Q: The target is a hypervirulence-associated TUDOR domain-containing protein from Nocardia: MGEVFAVGDRIEWWSDIDGGPAEPGDPGAKKHTGTVASVHRNPNDDRQVVAYLVTSRSGVAGTYTTTVRPDLHRPTAATS

The starting binder is a nanobody: QVQLQESGGGLVQPGGSLRLSCAASGRIFRIREMSWFRQAPGKEREFVAVAARYGGLTFYADSVQGRFTVSRDDAKNTVYLQMNSLKPEDTAVYYCAILALDLGGEPRQYWGQGTQVTVSA

In silico complex, binder last:
């Protein structure tokens, strides 16, 4: 049931001002989108993704790289 | 107006250790992540480690897991990378990066100029 993404997939997630978990509508919550650059799995359980490294774009500031954690940010496929 | 200053690089023999530091200065409002990347000659820059503000969470590239430790000192806006059991394949220019919010609340990534780490007999 939980989605597992691959390199090249577009994903979206919400975060608060500190990069922690947030829900749509929470005060200060912001939606992000990005492209999965790498997939990092639990070395003791390779079915579990522990983090994605994601490349994203910030308005006029350009591209950046951040970590997205499935158990924290609960990313979904980006809506188009 | 944001400057990142890396230090701690150098020449070391295989199996040795180095500790990198990176201090951020200037008008910095909200640092979300402090990270290390590296680039060997002829290769693309690759992720090494990140220390996130939220929850103090850390994450490492597979190639350095168990040998490198990232930490941060938020009072000094400084990130560290302790590199143990160094191998020749760790040879690269190491870059500090921070992800912070600008005044409009947008994520912005800042990069240092890099410090050379060379692992050679």
């Amino acid at each position: 049931m939980g989605e597992v993404f691959a390199v090249g997939d577009r994903i979206e997630w919400w975060s608060d001002i500190d990069g922690g978990p947030a829900e749509p509508g929470d005060p200060g919550a912001k939606k992000h989108t990005g492209t999965v650059a790498s997939v990092h799995r639990n070395p003791n359980d390779d079915r579990q993704v522990v983090a994605y490294l994601v490349t994203s774009r910030s308005g006029v500031a350009g591209t950046y790289t951040t970590t997205v954690r499935p158990d924290l940010h609960r990313p979904t496929a980006a809506t188009s | 107006q944001v400057q990142l200053q890396e230090s701690g690089g150098g020449l070391v023999q295989p199996g040795g250790s180095l500790r990198l530091s990176c201090a951020a200065s200037g008008r910095i409002f909200r640092i979300r992540e402090m990270s290390w990347f590296r680039q060997a000659p002829g290769k693309e820059r690759e992720f090494v480690a990140v220390a996130a503000r939220y929850g103090g969470l850390t994450f490492y590239a597979d190639s350095v897991q168990g040998r490198f430790t990232v930490s941060r000192d938020d009072a000094k806006n400084t990130v560290y990378l302790q590199m143990n059991s160094l191998k020749p394949e760790d040879t690269a220019v190491y870059y500090c990066a921070i992800l912070a919010l600008d005044l409009g609340g947008e994520p912005r990534q800042y990069w240092g100029q890099g410090t050379q780490v060379t692992v050679s007999a």

Numbering each chain sequentially, without an antibody scheme, how does it sit?

A: All structures and binding outcomes here are computed predictions, not measurements. The binder's Arg30 and Arg32 in CDR1 and Arg53 in CDR2 surround Asp18 in a target loop. Binder Glu33 hydrogen-bonds to a target strand at Thr66 and Thr67, while CDR3 gathers around target Tyr64.

Q: How does binding shift with alanine 52 to phenylalanine and glycine 105 to glutamine?

A: Predicted binding shifts upward, making this variant the parent sequence. In CDR2, Ala52 has no stable contact, whereas phenylalanine reaches target Thr67 and Arg69, perhaps filling a gap. Position 105 in CDR3 loses its backbone hydrogen bond to target Lys30.

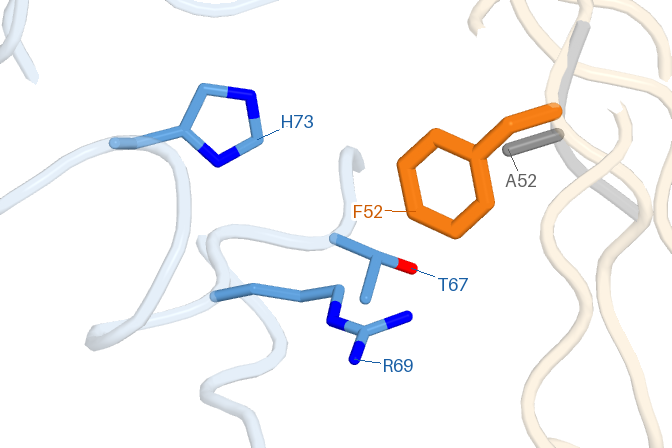
Alanine 52 (gray) to phenylalanine (orange), with target Thr67, Arg69 and His73 (blue). Each close-up shows one of several predicted models, with close polar atoms joined by dashes; the text counts only contacts that most of the models share.

Q: What would you anticipate from arginine 32 to tyrosine and arginine 108 to serine?

A: A steep predicted decline, so the parent sequence stays. Tyr32 loses arginine's hydrogen bond to target Ser15 and its positive charge beside Asp18. In CDR3, Ser108 only grazes target Ala61, where arginine rests.

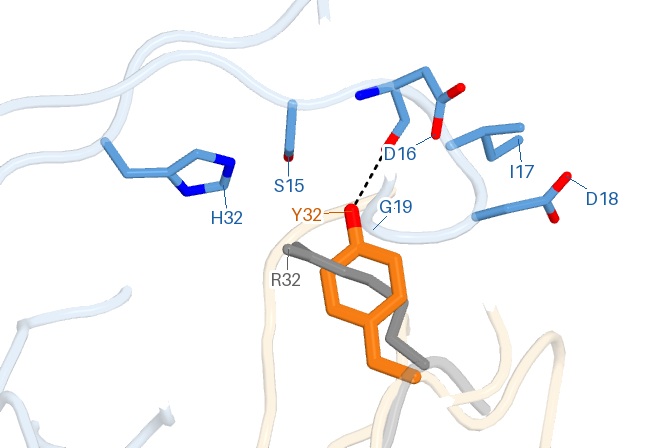
Arginine 32 to tyrosine, with target Ser15 and Asp18.

Q: Do glutamine 105 to aspartate and glutamine 109 to aspartate improve affinity?

A: No, predicted affinity drops. Asp105 loses glutamine's faint contacts with target Ile17 and Lys30. Asp109 in CDR3 adds a hydrogen bond to target Thr65, but binder Arg32 loses its bond to target Ser15, possibly offsetting that gain.

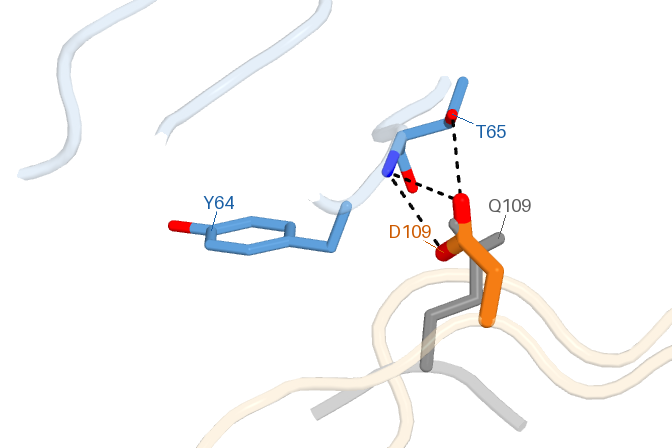
Glutamine 109 to aspartate, with target Tyr64 and Thr65.

Q: Tell me whether arginine 32 to lysine and arginine 108 to tyrosine affect binding.

A: They seem to: modelled binding improves, and both join the parent sequence. Lys32 keeps the charge and the bond to target Ser15 while also touching Gly19. Tyr108 still meets target Ala61. Binder Tyr54 gains a backbone hydrogen bond with target Asp18, suggesting a snugger fit on that loop.

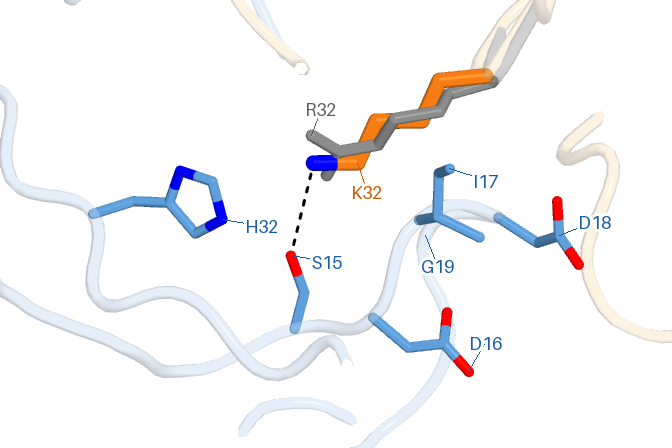
Arginine 32 to lysine, with target Ser15, Asp18 and Gly19.

Q: Do glutamate 33 to aspartate and threonine 58 to serine make a stronger partner?

A: No, a much weaker one is predicted. Asp33 still bonds to target Thr66 but misses the Thr67 backbone, plausibly because it is shorter. Ser58 in CDR2 loses a backbone hydrogen bond to target Arg69.

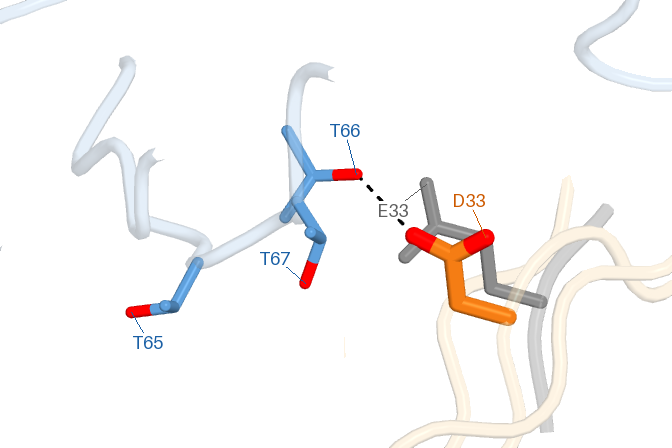
Glutamate 33 to aspartate, with target Thr66 and Thr67.

Q: How does binding shift with phenylalanine 52 to tyrosine and phenylalanine 59 to tryptophan?

A: It shifts downward in the prediction. Tyr52 trades contact with target His73 for a hydrogen bond to the Thr67 backbone. Trp59 keeps target His40, Val50 and Ala51 and adds Thr67. Binder Thr58 loses its bond to target Arg69, so the larger rings may displace CDR2.

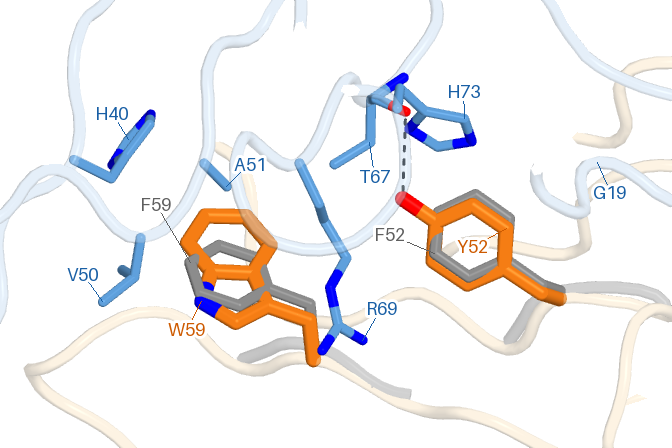
Phenylalanine 52 to tyrosine and phenylalanine 59 to tryptophan, with target His40, Thr67 and His73.

Q: What do you expect from tyrosine 54 to isoleucine and glutamate 106 to threonine?

A: A large computed decline. Tyr54 in CDR2 spans target Asp18 through Pro21 and Leu72, while isoleucine meets only Asp18. Thr106 in CDR3 loses the hydrogen bond to target Ser58 and contact with Val60. Both replacements may lack reach.

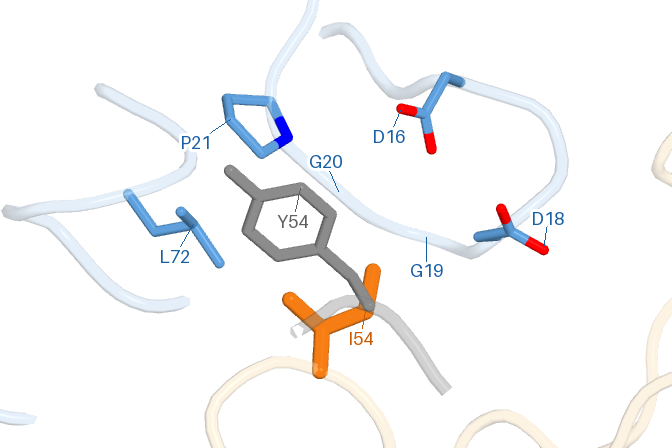
Tyrosine 54 to isoleucine, with target Asp18, Pro21 and Leu72.

Q: Does affinity improve with leucine 99 to methionine and leucine 101 to valine?

A: No, modelled affinity drops. In CDR3, Leu99 sits against target Tyr64, which methionine merely brushes, while Val101 keeps leucine's contact with target Ile17. Binder Pro107 loses its backbone bond to target Ser58, suggesting a looser loop.

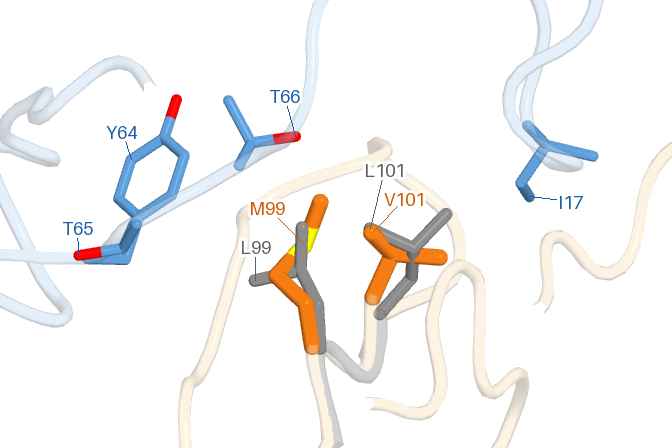
Leucine 99 to methionine and leucine 101 to valine, with target Ile17 and Tyr64.

Q: Do glutamate 106 to glutamine and proline 107 to tryptophan affect binding?

A: Apparently: predicted binding weakens. Gln106 gives up the hydrogen bond to target Ser58. Trp107 keeps proline's backbone bond to that serine and contact with target Tyr64, and adds Ile17, but may support the loop's shape less well.

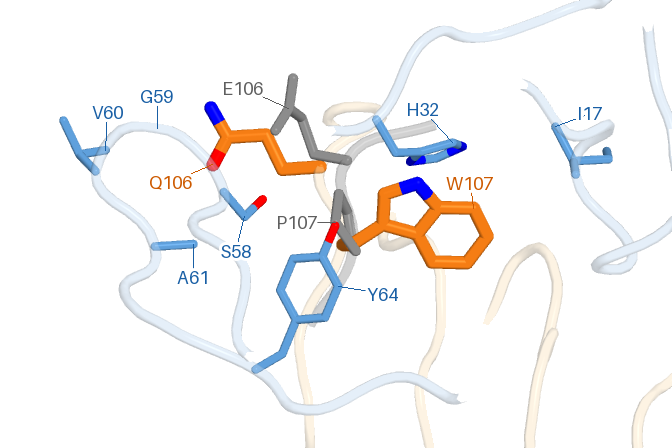
Glutamate 106 to glutamine and proline 107 to tryptophan, with target Ile17, Ser58 and Tyr64.

Q: Is the variant with arginine 53 to lysine and proline 107 to leucine a stronger partner?

A: No, it is modelled as weaker. Lys53 touches target Asp18 without arginine's salt bridge, so charge alone seems insufficient. Leu107 keeps the backbone bond to target Ser58 but no longer nestles against it.

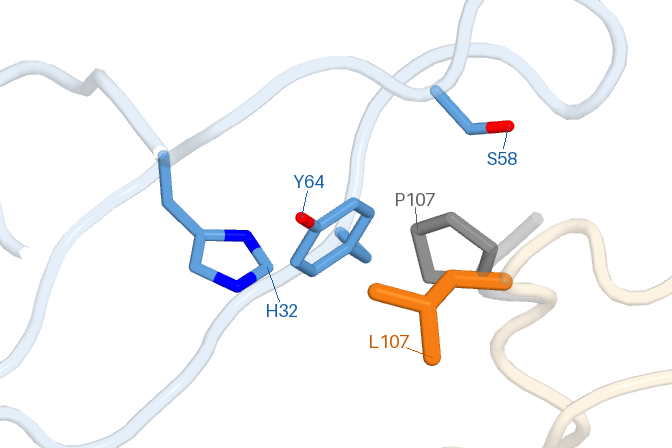
Proline 107 to leucine, with target Ser58 and Tyr64.

Q: Which way does binding shift, if at all, with tyrosine 54 to aspartate and tyrosine 108 to glutamate?

A: Sharply downward, by prediction. The variant cannot be placed reliably, so its contacts are unknown. Tyr54 lies against target Asp18, which might repel an aspartate, though replacing the ring beside target Ala61 could also contribute.

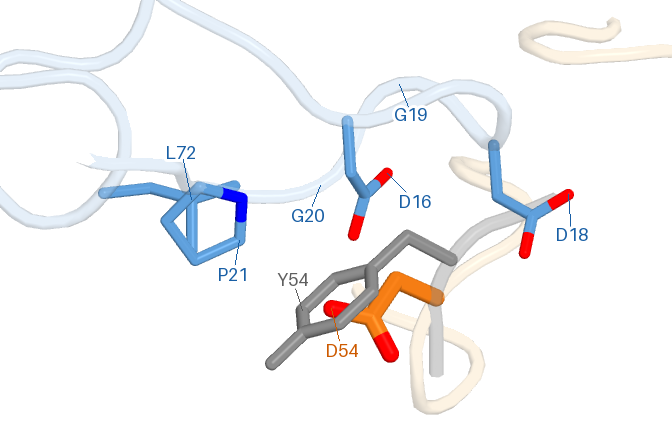
Tyrosine 54 to aspartate, with target Asp16 and Asp18.

Q: What would follow from lysine 32 to asparagine and arginine 53 to lysine?

A: A predicted decline. Asn32 bonds to the backbone of target Ile17 instead of to Ser15, and Lys53 again lacks the salt bridge to target Asp18. Both mutations plausibly reduce attraction to this acidic loop.

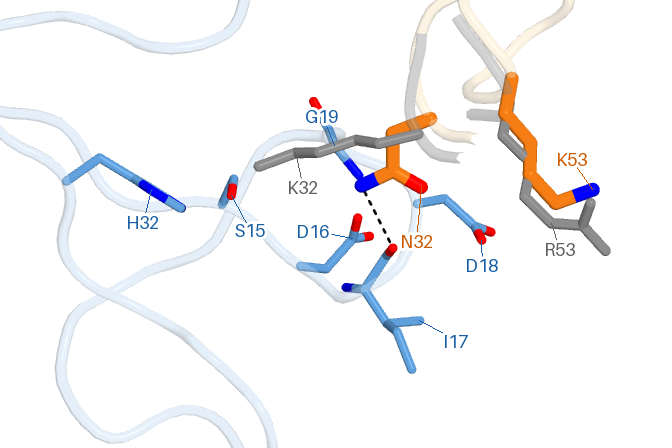
Lysine 32 to asparagine and arginine 53 to lysine, with target Ser15, Ile17 and Asp18.

Q: Do tyrosine 54 to arginine and tyrosine 108 to serine improve affinity?

A: Yes, predicted affinity improves, and both enter the parent sequence. Arg54 gives up target Pro21 and Leu72 but keeps the backbone bond with Asp18 and adds a salt bridge to Asp16. Ser108 only skims target Ala61, so the charge pairing is the likelier cause, though it is not isolated.

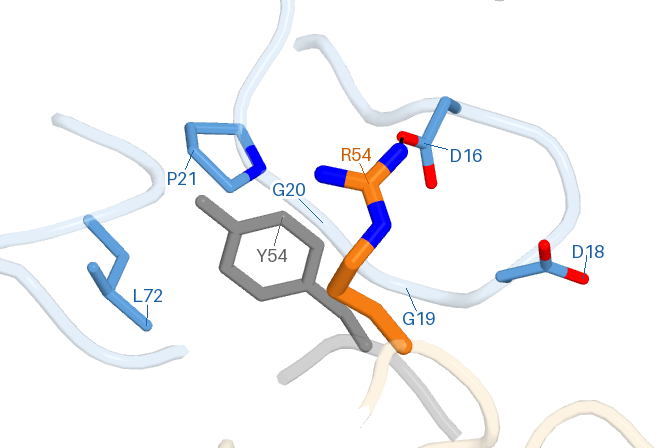
Tyrosine 54 to arginine, with target Asp16 and Asp18.

Q: Tell me whether arginine 54 to tyrosine with leucine 57 to alanine changes binding.

A: It seems to: computed binding weakens greatly. Tyr54 regains target Pro21 and Leu72 but loses the Asp16 salt bridge and Asp18 backbone bond. Shortening Leu57 in CDR2 also removes its hydrophobic contact with target Leu72.

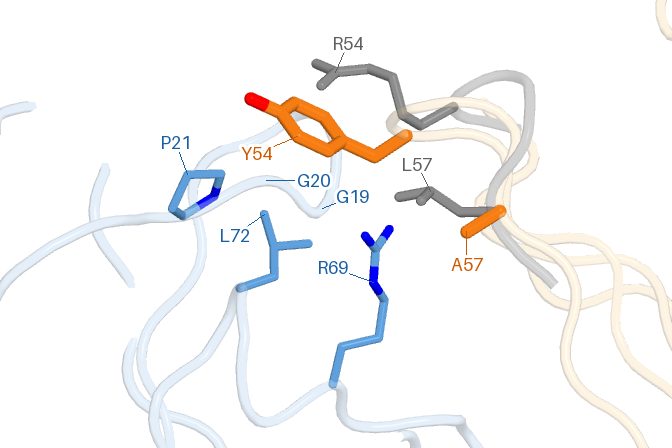
Arginine 54 to tyrosine and leucine 57 to alanine, with target Pro21, Arg69 and Leu72, the old binder overlaid on the new pose.

Q: Do arginine 54 to threonine and proline 107 to isoleucine give a stronger partner?

A: No, a far weaker one is expected. Thr54 bonds to the target backbone at Asp18 and Gly20 but cannot form the Asp16 salt bridge. Ile107 keeps the backbone bond to target Ser58 without proline's close fit there.

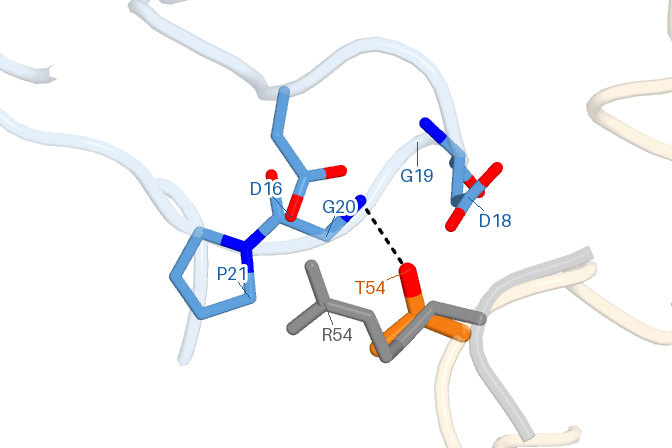
Arginine 54 to threonine, with target Asp16, Asp18 and Gly20.

Q: How does binding shift with lysine 32 to tyrosine and glutamine 109 to aspartate?

A: Predicted binding falls steeply, with no trustworthy pose to explain why. In the parent sequence, Lys32 bonds to target Ser15, and binder Gln109 to the backbone of target Thr65. Both mutations appear in earlier losing variants, never alone.

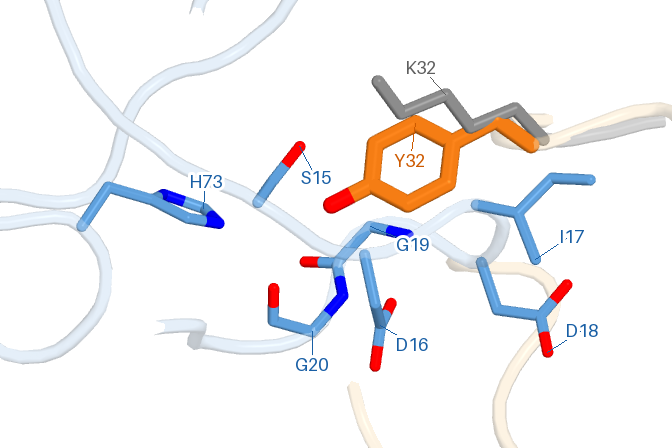
Lysine 32 to tyrosine, with target Ser15 and Asp18, the variant overlaid on the earlier pose.

Q: What would you anticipate from leucine 99 to tyrosine and proline 107 to isoleucine?

A: A large modelled decline. Tyr99 keeps target Tyr64 and adds Thr66, while Ile107 again fits target Ser58 less closely. Binder Glu106 loses its hydrogen bonds to target Ser58 and Gly59, suggesting that CDR3 shifts.

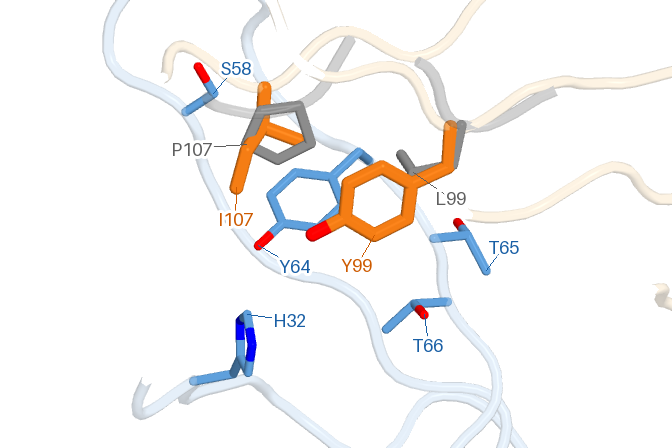
Leucine 99 to tyrosine and proline 107 to isoleucine, with target Ser58, Tyr64 and Thr66.

Q: Which design comes out best overall?

A: The one carrying Lys32, Phe52, Arg54, Gln105 and Ser108, predicted to bind far better than the start, with a confidently modelled interface: QVQLQESGGGLVQPGGSLRLSCAASGRIFRIKEMSWFRQAPGKEREFVAVAFRRGGLTFYADSVQGRFTVSRDDAKNTVYLQMNSLKPEDTAVYYCAILALDLGQEPSQYWGQGTQVTVSA

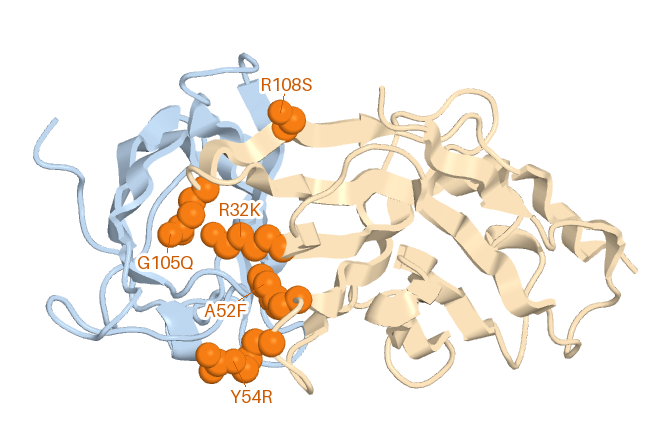
The final complex, target pale blue and binder pale orange, with mutated side chains as orange spheres.

Q: What does this target want from a binder?

A: The predictions favor positive side chains around the target's Asp16 and Asp18: arginines at binder positions 30, 53 and 54, and lysine at 32. Along the target's strand from Tyr64 to Thr67, they favor the binder's long Glu33, aromatic Phe52, hydrophobic Leu99 and neutral Gln109. Binder Leu57 and Phe59 add nonpolar contacts, while Glu106 and Pro107 hold the target's Ser58 loop. Binder position 108 appears tolerant.

Because the mutations come in pairs, individual preferences remain inferences. The predictions argue against removing positive charge near the acidic loop, placing aspartate beside it, shortening binder residues 33 or 57, enlarging the rings at 52 and 59 together, or replacing Pro107 with a bulky hydrophobic residue.